# A nanobody against a NADAR family protein

This site asks a binder to satisfy different kinds of chemistry at close quarters. Its helices set acidic side chains, which need polar partners when buried, beside nonpolar and aromatic ones, and an arginine-rich loop runs along the edge. The target is a NADAR family protein from a Chloroflexota bacterium, possibly a single domain of it, and the binder is a nanobody. Every structure and outcome here comes from prediction, with nothing measured.

Target sequence: METTIYEFQGLYRYLSNFYPLRFPITDEYGISYPTVEHAFQAAKTLDRGRRADISNRKTPSEAKKLGRTLSLRPDWEDVKVELMYGFLTQKFVLNEDLRIKLCATGSAQLIEGNTWGDRFWGICNGTGLNILGECLMAIREGFRYGTTRRRYSREDLRLSK

Starting nanobody: QVQLVESGGGLVQAGGSLRLSCAASERLPFPLAMGWFRQAPGKEREFVAAIRWITDKTDYADSVKGRFTISRDNNKNTISLQMNSLKPEDTAVYYCAADTLRFRPRDPRAYDHWGQGTQVTVSS

Computed backbone of the complex, before any changes:
Amino acid sequence: METTIYEFQGLYRYLSNFYPLRFPITDEYGISYPTVEHAFQAAKTLDRGRRADISNRKTPSEAKKLGRTLSLRPDWEDVKVELMYGFLTQKFVLNEDLRIKLCATGSAQLIEGNTWGDRFWGICNGTGLNILGECLMAIREGFRYGTTRRRYSREDLRLSK
Amino acid sequence: QVQLVESGGGLVQAGGSLRLSCAASERLPFPLAMGWFRQAPGKEREFVAAIRWITDKTDYADSVKGRFTISRDNNKNTISLQMNSLKPEDTAVYYCAADTLRFRPRDPRAYDHWGQGTQVTVSS
Repeated sequence: METTIYEFQGLYRYLSNFYPLRFPITDEYGISYPTVEHAFQAAKTLDRGRRADISNRKTPSEAKKLGRTLSLRPDWEDVKVELMYGFLTQKFVLNEDLRIKLCATGSAQLIEGNTWGDRFWGICNGTGLNILGECLMAIREGFRYGTTRRRYSREDLRLSK
Repeated sequence: QVQLVESGGGLVQAGGSLRLSCAASERLPFPLAMGWFRQAPGKEREFVAAIRWITDKTDYADSVKGRFTISRDNNKNTISLQMNSLKPEDTAVYYCAADTLRFRPRDPRAYDHWGQGTQVTVSS
């Protein structure tokens, strides 16, 4: 018996990149971000000052708006999926309450359903690659195989000084 | 604790081939990338090849492009390295590594799991 989660709203809002993180995630420069959306938008540039500006936006919507103004790093299209996967991994490793909820979805299909036409990260009108959902399901699988008694610490994810 | 162990090293003549393998004590839960690094005596550990786990994209050092091929075993989340057209300059200890934290696939400092290494010696 499989279930499907068709959108990241209501009870599943914690799966959204807009969801506020109690324990923030970080980039390779050590800059902290309050949501996955902030981190992802900032990662579009290698300019640390611009990343800091994005990290300081109050909302993920403002971070997204500012991210649209960036001159993209030359390798953006090559690395964007791995960067998203890495930030999502940090989200669920560092935020145990969210990790427990993610794992509780069992084997359900996770679909980022949307109405704004994003067919790369999600599904709109029944079509799309659902790359965000695929990343989330891969992370869920990682916890099932390697982590039933093991806990990652924030120190494991901290960049060295 | 995942432990990585390399095998397949040895002595080979220039122009020859070797295949390195990586064994893991258990499946890695969150690889962002896995890679091969090498270290010659008195030198810094250097990048050889990596494979990105979610996308299967590969990266190679310029010095090995076209000669070496990295591949993965999805069942064990481990990797192999086929090394063809070997040169004396390829002589080094070769390490299997996993980057589960920081997605910098060319940077050895980003890798959080390492093997003990296997010696590859290429004679002239």

Numbering is sequential along each chain, rather than by an antibody scheme. Each round mutates the parent, the best design so far, and is compared with it.

## The starting contacts of the CDR loops

Round 1 makes E26P/K57I. In the parent, E26 of CDR1 forms a salt bridge with target R150, while K57 of CDR2 pairs with the carboxylate of target D78 and hydrogen-bonds to its backbone. The variant ranks far lower, and no reliable complex is predicted. Neither new side chain can form a salt bridge, and proline also constrains the backbone, so either mutation could be responsible.

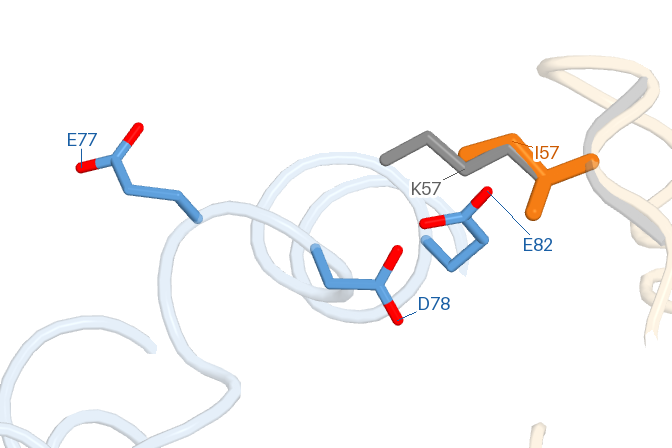
K57I near target E77, D78 and E82, with the variant laid onto the parent's pose, the old side chain gray, the new one orange and target residues blue. Each close-up shows one of several predicted models, with close polar atoms joined by dashes; the text goes by what most predictions agree on, which may be fewer bonds.

Round 2 tries P29G/R102K. P29 in CDR1 rests against target G142, and R102 in CDR3 against target L159. Predicted affinity is essentially unchanged, so the parent stays. G29 only grazes target G142 and G146, and K102 only grazes L159, which suggests that neither original contact contributes much.

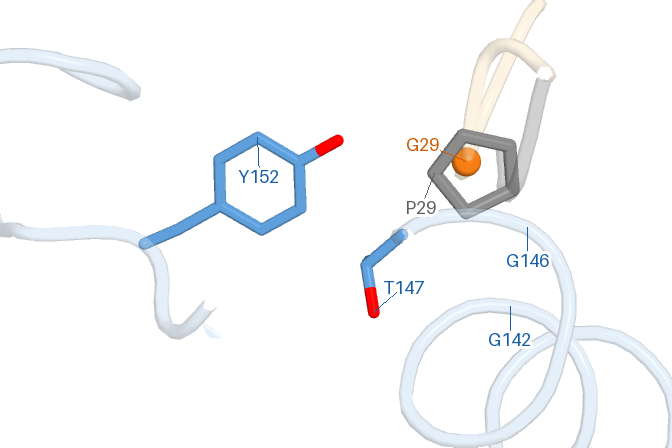
P29G with target G142, G146, T147 and Y152.

Round 3 combines P29V/I54K, replacing the same proline along with a CDR2 isoleucine that nestles against target E82, Y85 and C135. This is a far poorer predicted binder, with no dependable placement on the target. Burying a charge in the isoleucine's largely nonpolar niche may cost more than nearby E82 can repay, though the valine cannot be cleared.

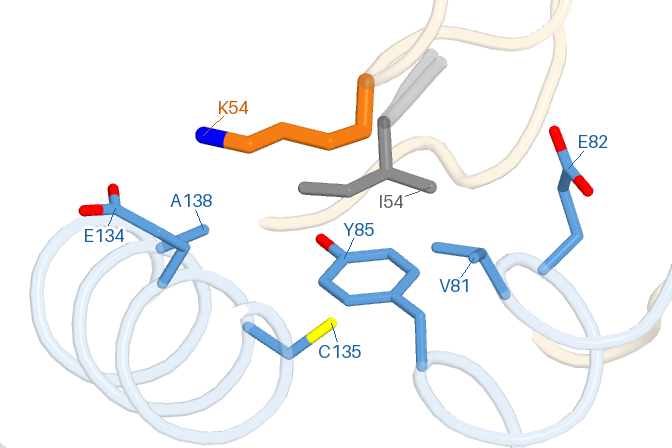
I54K laid onto the parent's pose, among target V81, E82, Y85, E134, C135 and A138.

In round 4, I54L/R102G alters that isoleucine again and removes the arginine lying against target L159. Predicted affinity falls sharply, and the binding mode is again uncertain. Leucine keeps the hydrophobicity but branches differently, so the niche may be selective for shape. A glycine that loosens CDR3 is an equally possible cause.

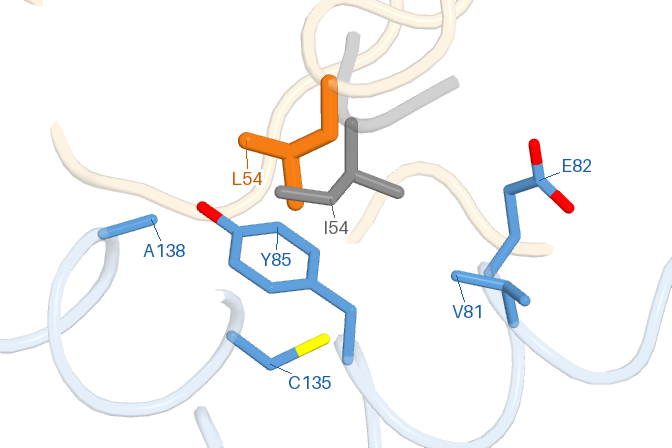
I54L laid onto the parent's pose, beside target V81, E82, Y85, C135 and A138.

## CDR3 and the rim of the site

Round 5 introduces L101F/R102Y in CDR3, where the leucine contacts target L157 and the arginine target L159. The design ranks higher and becomes the parent. F101 keeps L157 and adds target T89 and Y152. Y102 hydrogen-bonds to target T26 and the backbone of L157, and lies against D27, E28 and L157 through L159. Binder L32 also gains contact with target E82. Tyrosine offers both a broad ring and a hydroxyl, which plausibly suits this partly polar rim, but the round cannot divide the credit between the mutations.

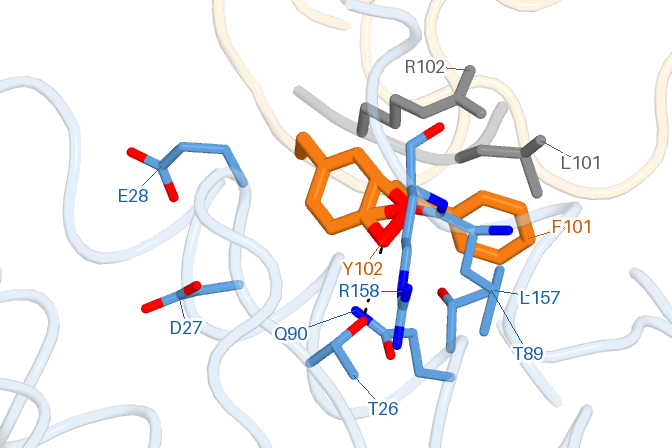
R102Y and L101F with target T26, D27, E28, T89, Q90, L157 and R158.

Round 6 applies F101V/Y102G, exchanging the rings that reach target T89, Y152, T26 to E28 and L157 to L159 for small residues. It ranks far below the parent. V101 merely brushes target R158, and G102 target E82. The binder also moves, breaking contacts from its P29, L32 and I54 to target G142, E82 and V81, respectively. Side-chain bulk in this part of CDR3 therefore seems to help seat the other loops.

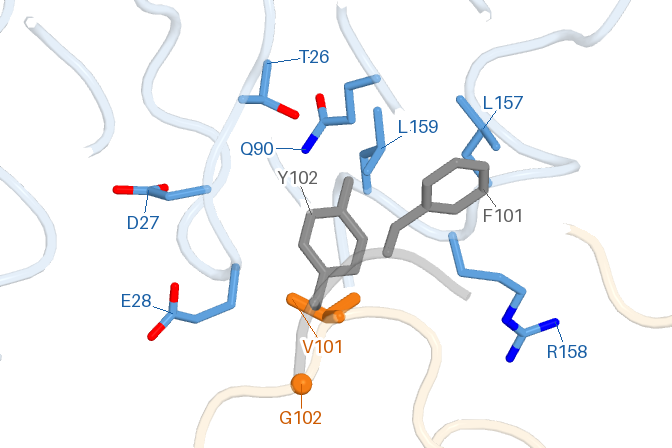
Y102G and F101V with target T26, D27, E28, Q90, L157, R158 and L159.

Round 7 pairs P31K/Y102T. P31 in CDR1 only skims target Y85, whereas Y102 spans the rim from target T26 to L159. The result is a poorer predicted binder. K31 skims Y85 much as proline does, while T102 retains only L159. Threonine has a hydroxyl but is probably too short to bridge the rim, although the loss of proline's rigidity may contribute too.

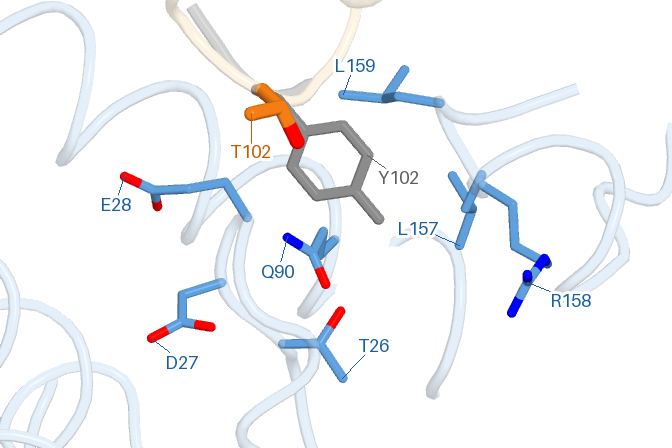
Y102T with target T26, D27, E28, Q90, L157, R158 and L159.

## The CDR2 threonine and the periphery

Round 8 makes E26R/T55V. In this parent E26 has no persistent partner, while T55 of CDR2 touches target V81 and E82 and hydrogen-bonds to the latter. The ranking holds about level, and the parent is kept. R26 finds no partner either, and V55 contacts E82 without the hydrogen bond. The binder resettles, with I54 forming a backbone hydrogen bond to target Y152 and with R27 and P29 reaching target T147 and G146. These gains may offset the losses, which include the bond from K57 to the target D78 backbone.

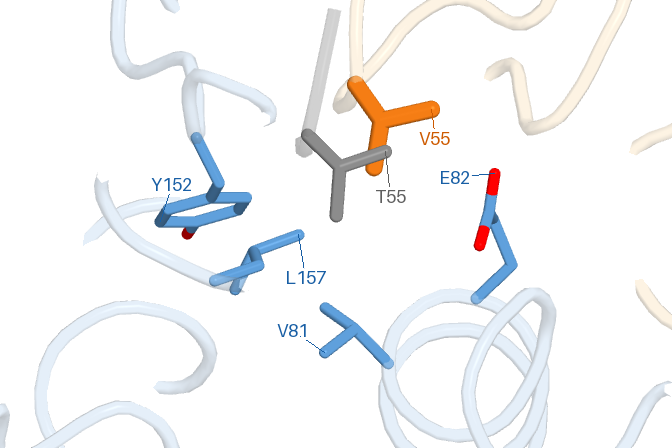
T55V with target V81, E82, Y152 and L157.

Round 9 is the single mutation R109S, at a CDR3 arginine that makes only glancing contact with target L159 and S160. Predicted affinity rises, and the serine is carried forward. S109 has no lasting contact with the target, and as the binder shifts, its L32 and I54 lose touch with target E82 and V81. The contacts do not explain the gain. Removing positive charge near the target's basic tail is one possibility.

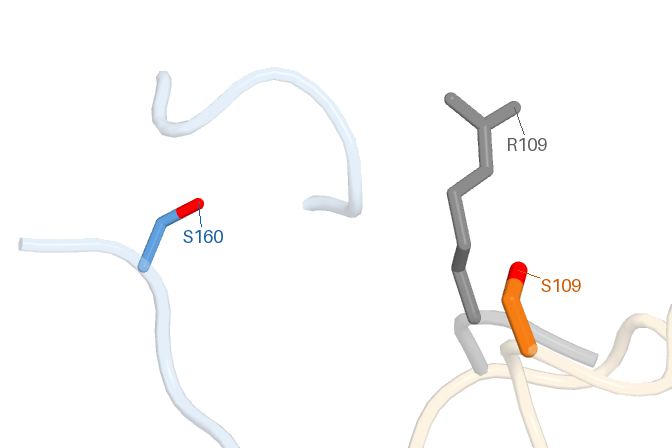
R109S beside target S160.

Round 10 tests Y111Q, replacing a CDR3 tyrosine that does not consistently meet the target. The variant ranks lower. Q111 is likewise out of contact, but binder T55 no longer sits against target E82. The effect appears indirect, perhaps because the ring supports the conformation of CDR3.

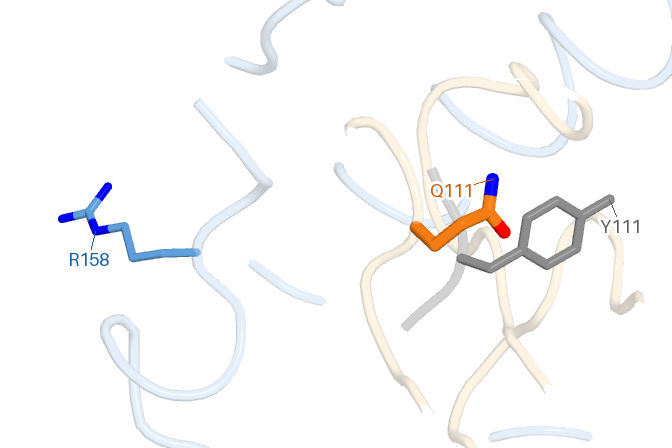
Y111Q near target R158.

## The helical face and the adjoining loop

Round 11 makes P29R/F101L. P29 rests on target G142, and F101 now lies against target T89, Q90 and L157. This is a better predicted binder and takes over as the parent. R29 hydrogen-bonds to the backbones of target G142 and F143 and leans on F143, while L101 only grazes target Q90. In the adjusted pose, binder F103 gains target L83 and binder R27 leaves target Y145. Arginine is well suited to the exposed carbonyls at the end of a helix, which may explain the gain, although it is not tested alone. The phenylalanine at 101 is dispensable in this setting.

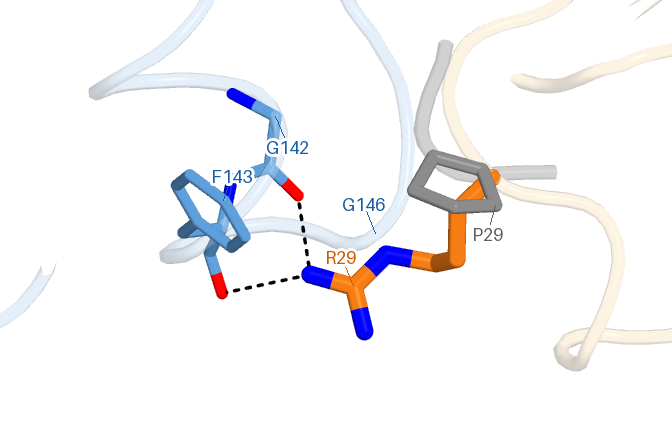
P29R with target G142, F143 and G146, with the old binder laid onto the new pose.

Round 12 trims a methyl group with T55S. The threonine touches target V81, E82 and L157 and hydrogen-bonds to E82. Predicted affinity falls. S55 keeps the hydrogen bond but loses the packing, and the binder shifts enough to break the bonds from its R29, K57 and framework R72 to the backbones of target F143, D78 and T148. Since valine is tolerated in round 8, albeit alongside another mutation, the branched shape seems to matter more than the hydroxyl.

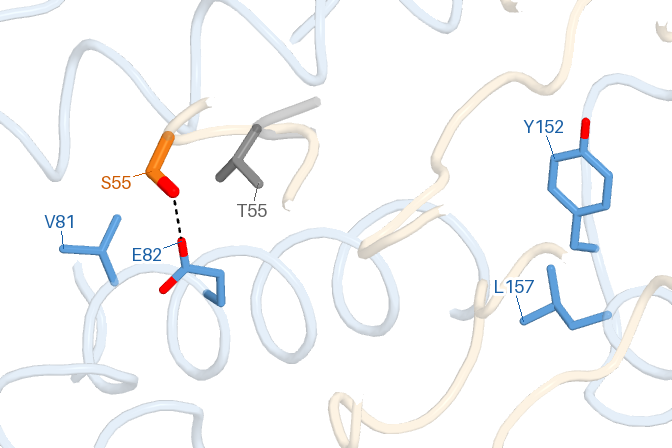
T55S with target V81, E82, Y152 and L157.

Round 13 makes L28I in CDR1, where the leucine is at the fringe of target G146. The design ranks alongside the parent and is not adopted. I28 makes no regular contact. Binder N75 gains a hydrogen bond to target R149 while R29 loses its bond to target F143, an apparently even trade.

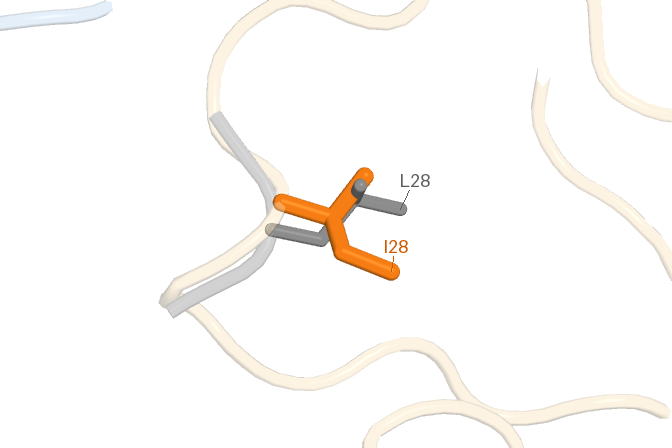
L28I, with no target residue close enough to be drawn.

Round 14 combines F30Y/K57A. F30 of CDR1 occupies a hydrophobic patch formed by target T89, V93, I139, G142 and F143, and K57 grips target D78 while lying against L157. The variant is a much poorer predicted binder. Y30 keeps most of the patch but loses I139, and A57 only brushes target R154. Binder R52 also loses its salt bridge to target E82, and R29 its bond to target F143. Both rounds that remove K57 rank far lower, which points to the lysine, though a hydroxyl forced into the patch could also be costly.

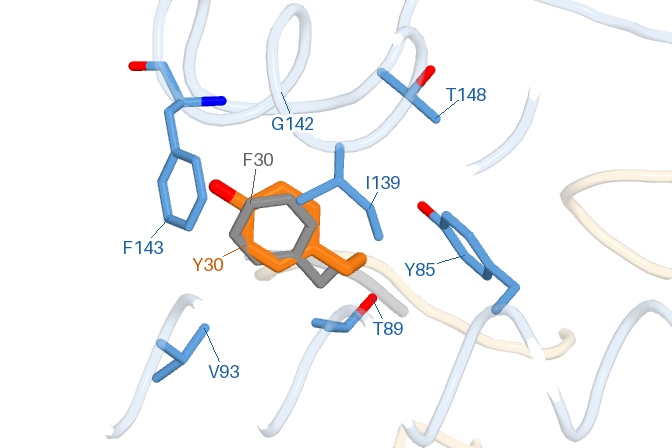
F30Y among target Y85, T89, V93, I139, G142, F143 and T148.

Round 15 tries F30A/L101W, removing the ring from that patch and enlarging the leucine that grazes target Q90. Predicted affinity barely moves, and the parent stands. A30 has only faint contact with target Y85, G142 and T147, but W101 settles against target Q90, V93 and L94. Binder R29 and I54 gain target V93 and C135, while R29 and R72 lose their bonds to target F143 and T148. Tryptophan may make up from CDR3 for the nonpolar surface given up by CDR1.

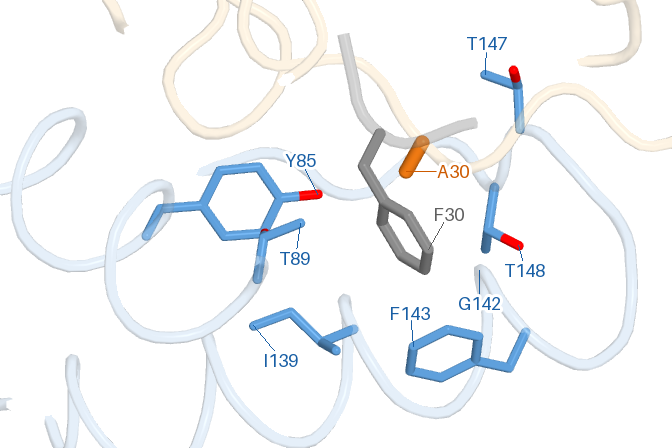
F30A with target Y85, T89, I139, G142, F143, T147 and T148.

## What the predictions favor at this site

The best design overall comes from round 11 and carries P29R/R102Y/R109S, with position 101 back at leucine. It ranks far higher than the starting nanobody, and its interface is predicted with confidence.

Final nanobody: QVQLVESGGGLVQAGGSLRLSCAASERLRFPLAMGWFRQAPGKEREFVAAIRWITDKTDYADSVKGRFTISRDNNKNTISLQMNSLKPEDTAVYYCAADTLYFRPRDPSAYDHWGQGTQVTVSS

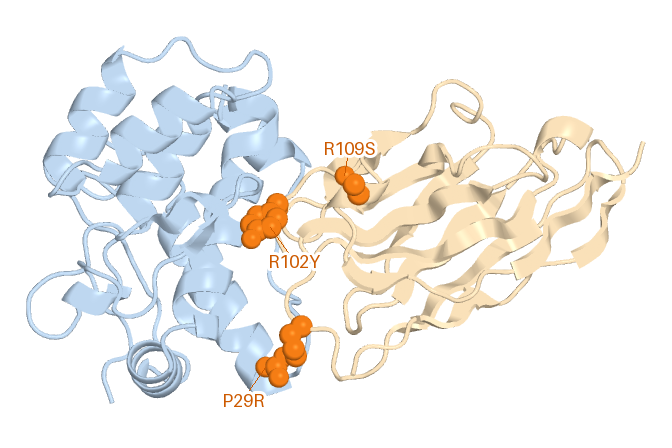
The final complex, with the target pale blue, the binder pale orange and side chains that differ from the start as orange spheres.

The predictions favor basic side chains facing target D78 and E82, supplied by binder R52 and K57. Beside them, β-branched residues at 54 and 55 fit against target V81, E82 and Y85, and binder F103 covers target V79 and L83. The region around target V93 appears to want a large aromatic, either F30 or possibly a tryptophan at 101. Tyrosine at 102 suits the target's T26 to E28 rim, and arginine at 29 suits the backbone of target G142 and F143. Binder D56, R72, N74 and N77 meet the target's T147 to R151 loop, though none is mutated here.

Away from the main contacts, serine is favored over arginine at 109, and tyrosine over glutamine at 111. Avoid serine at 55, and be wary of shrinking 102, removing K57 or replacing I54, bearing in mind that the evidence for those three comes from paired mutations.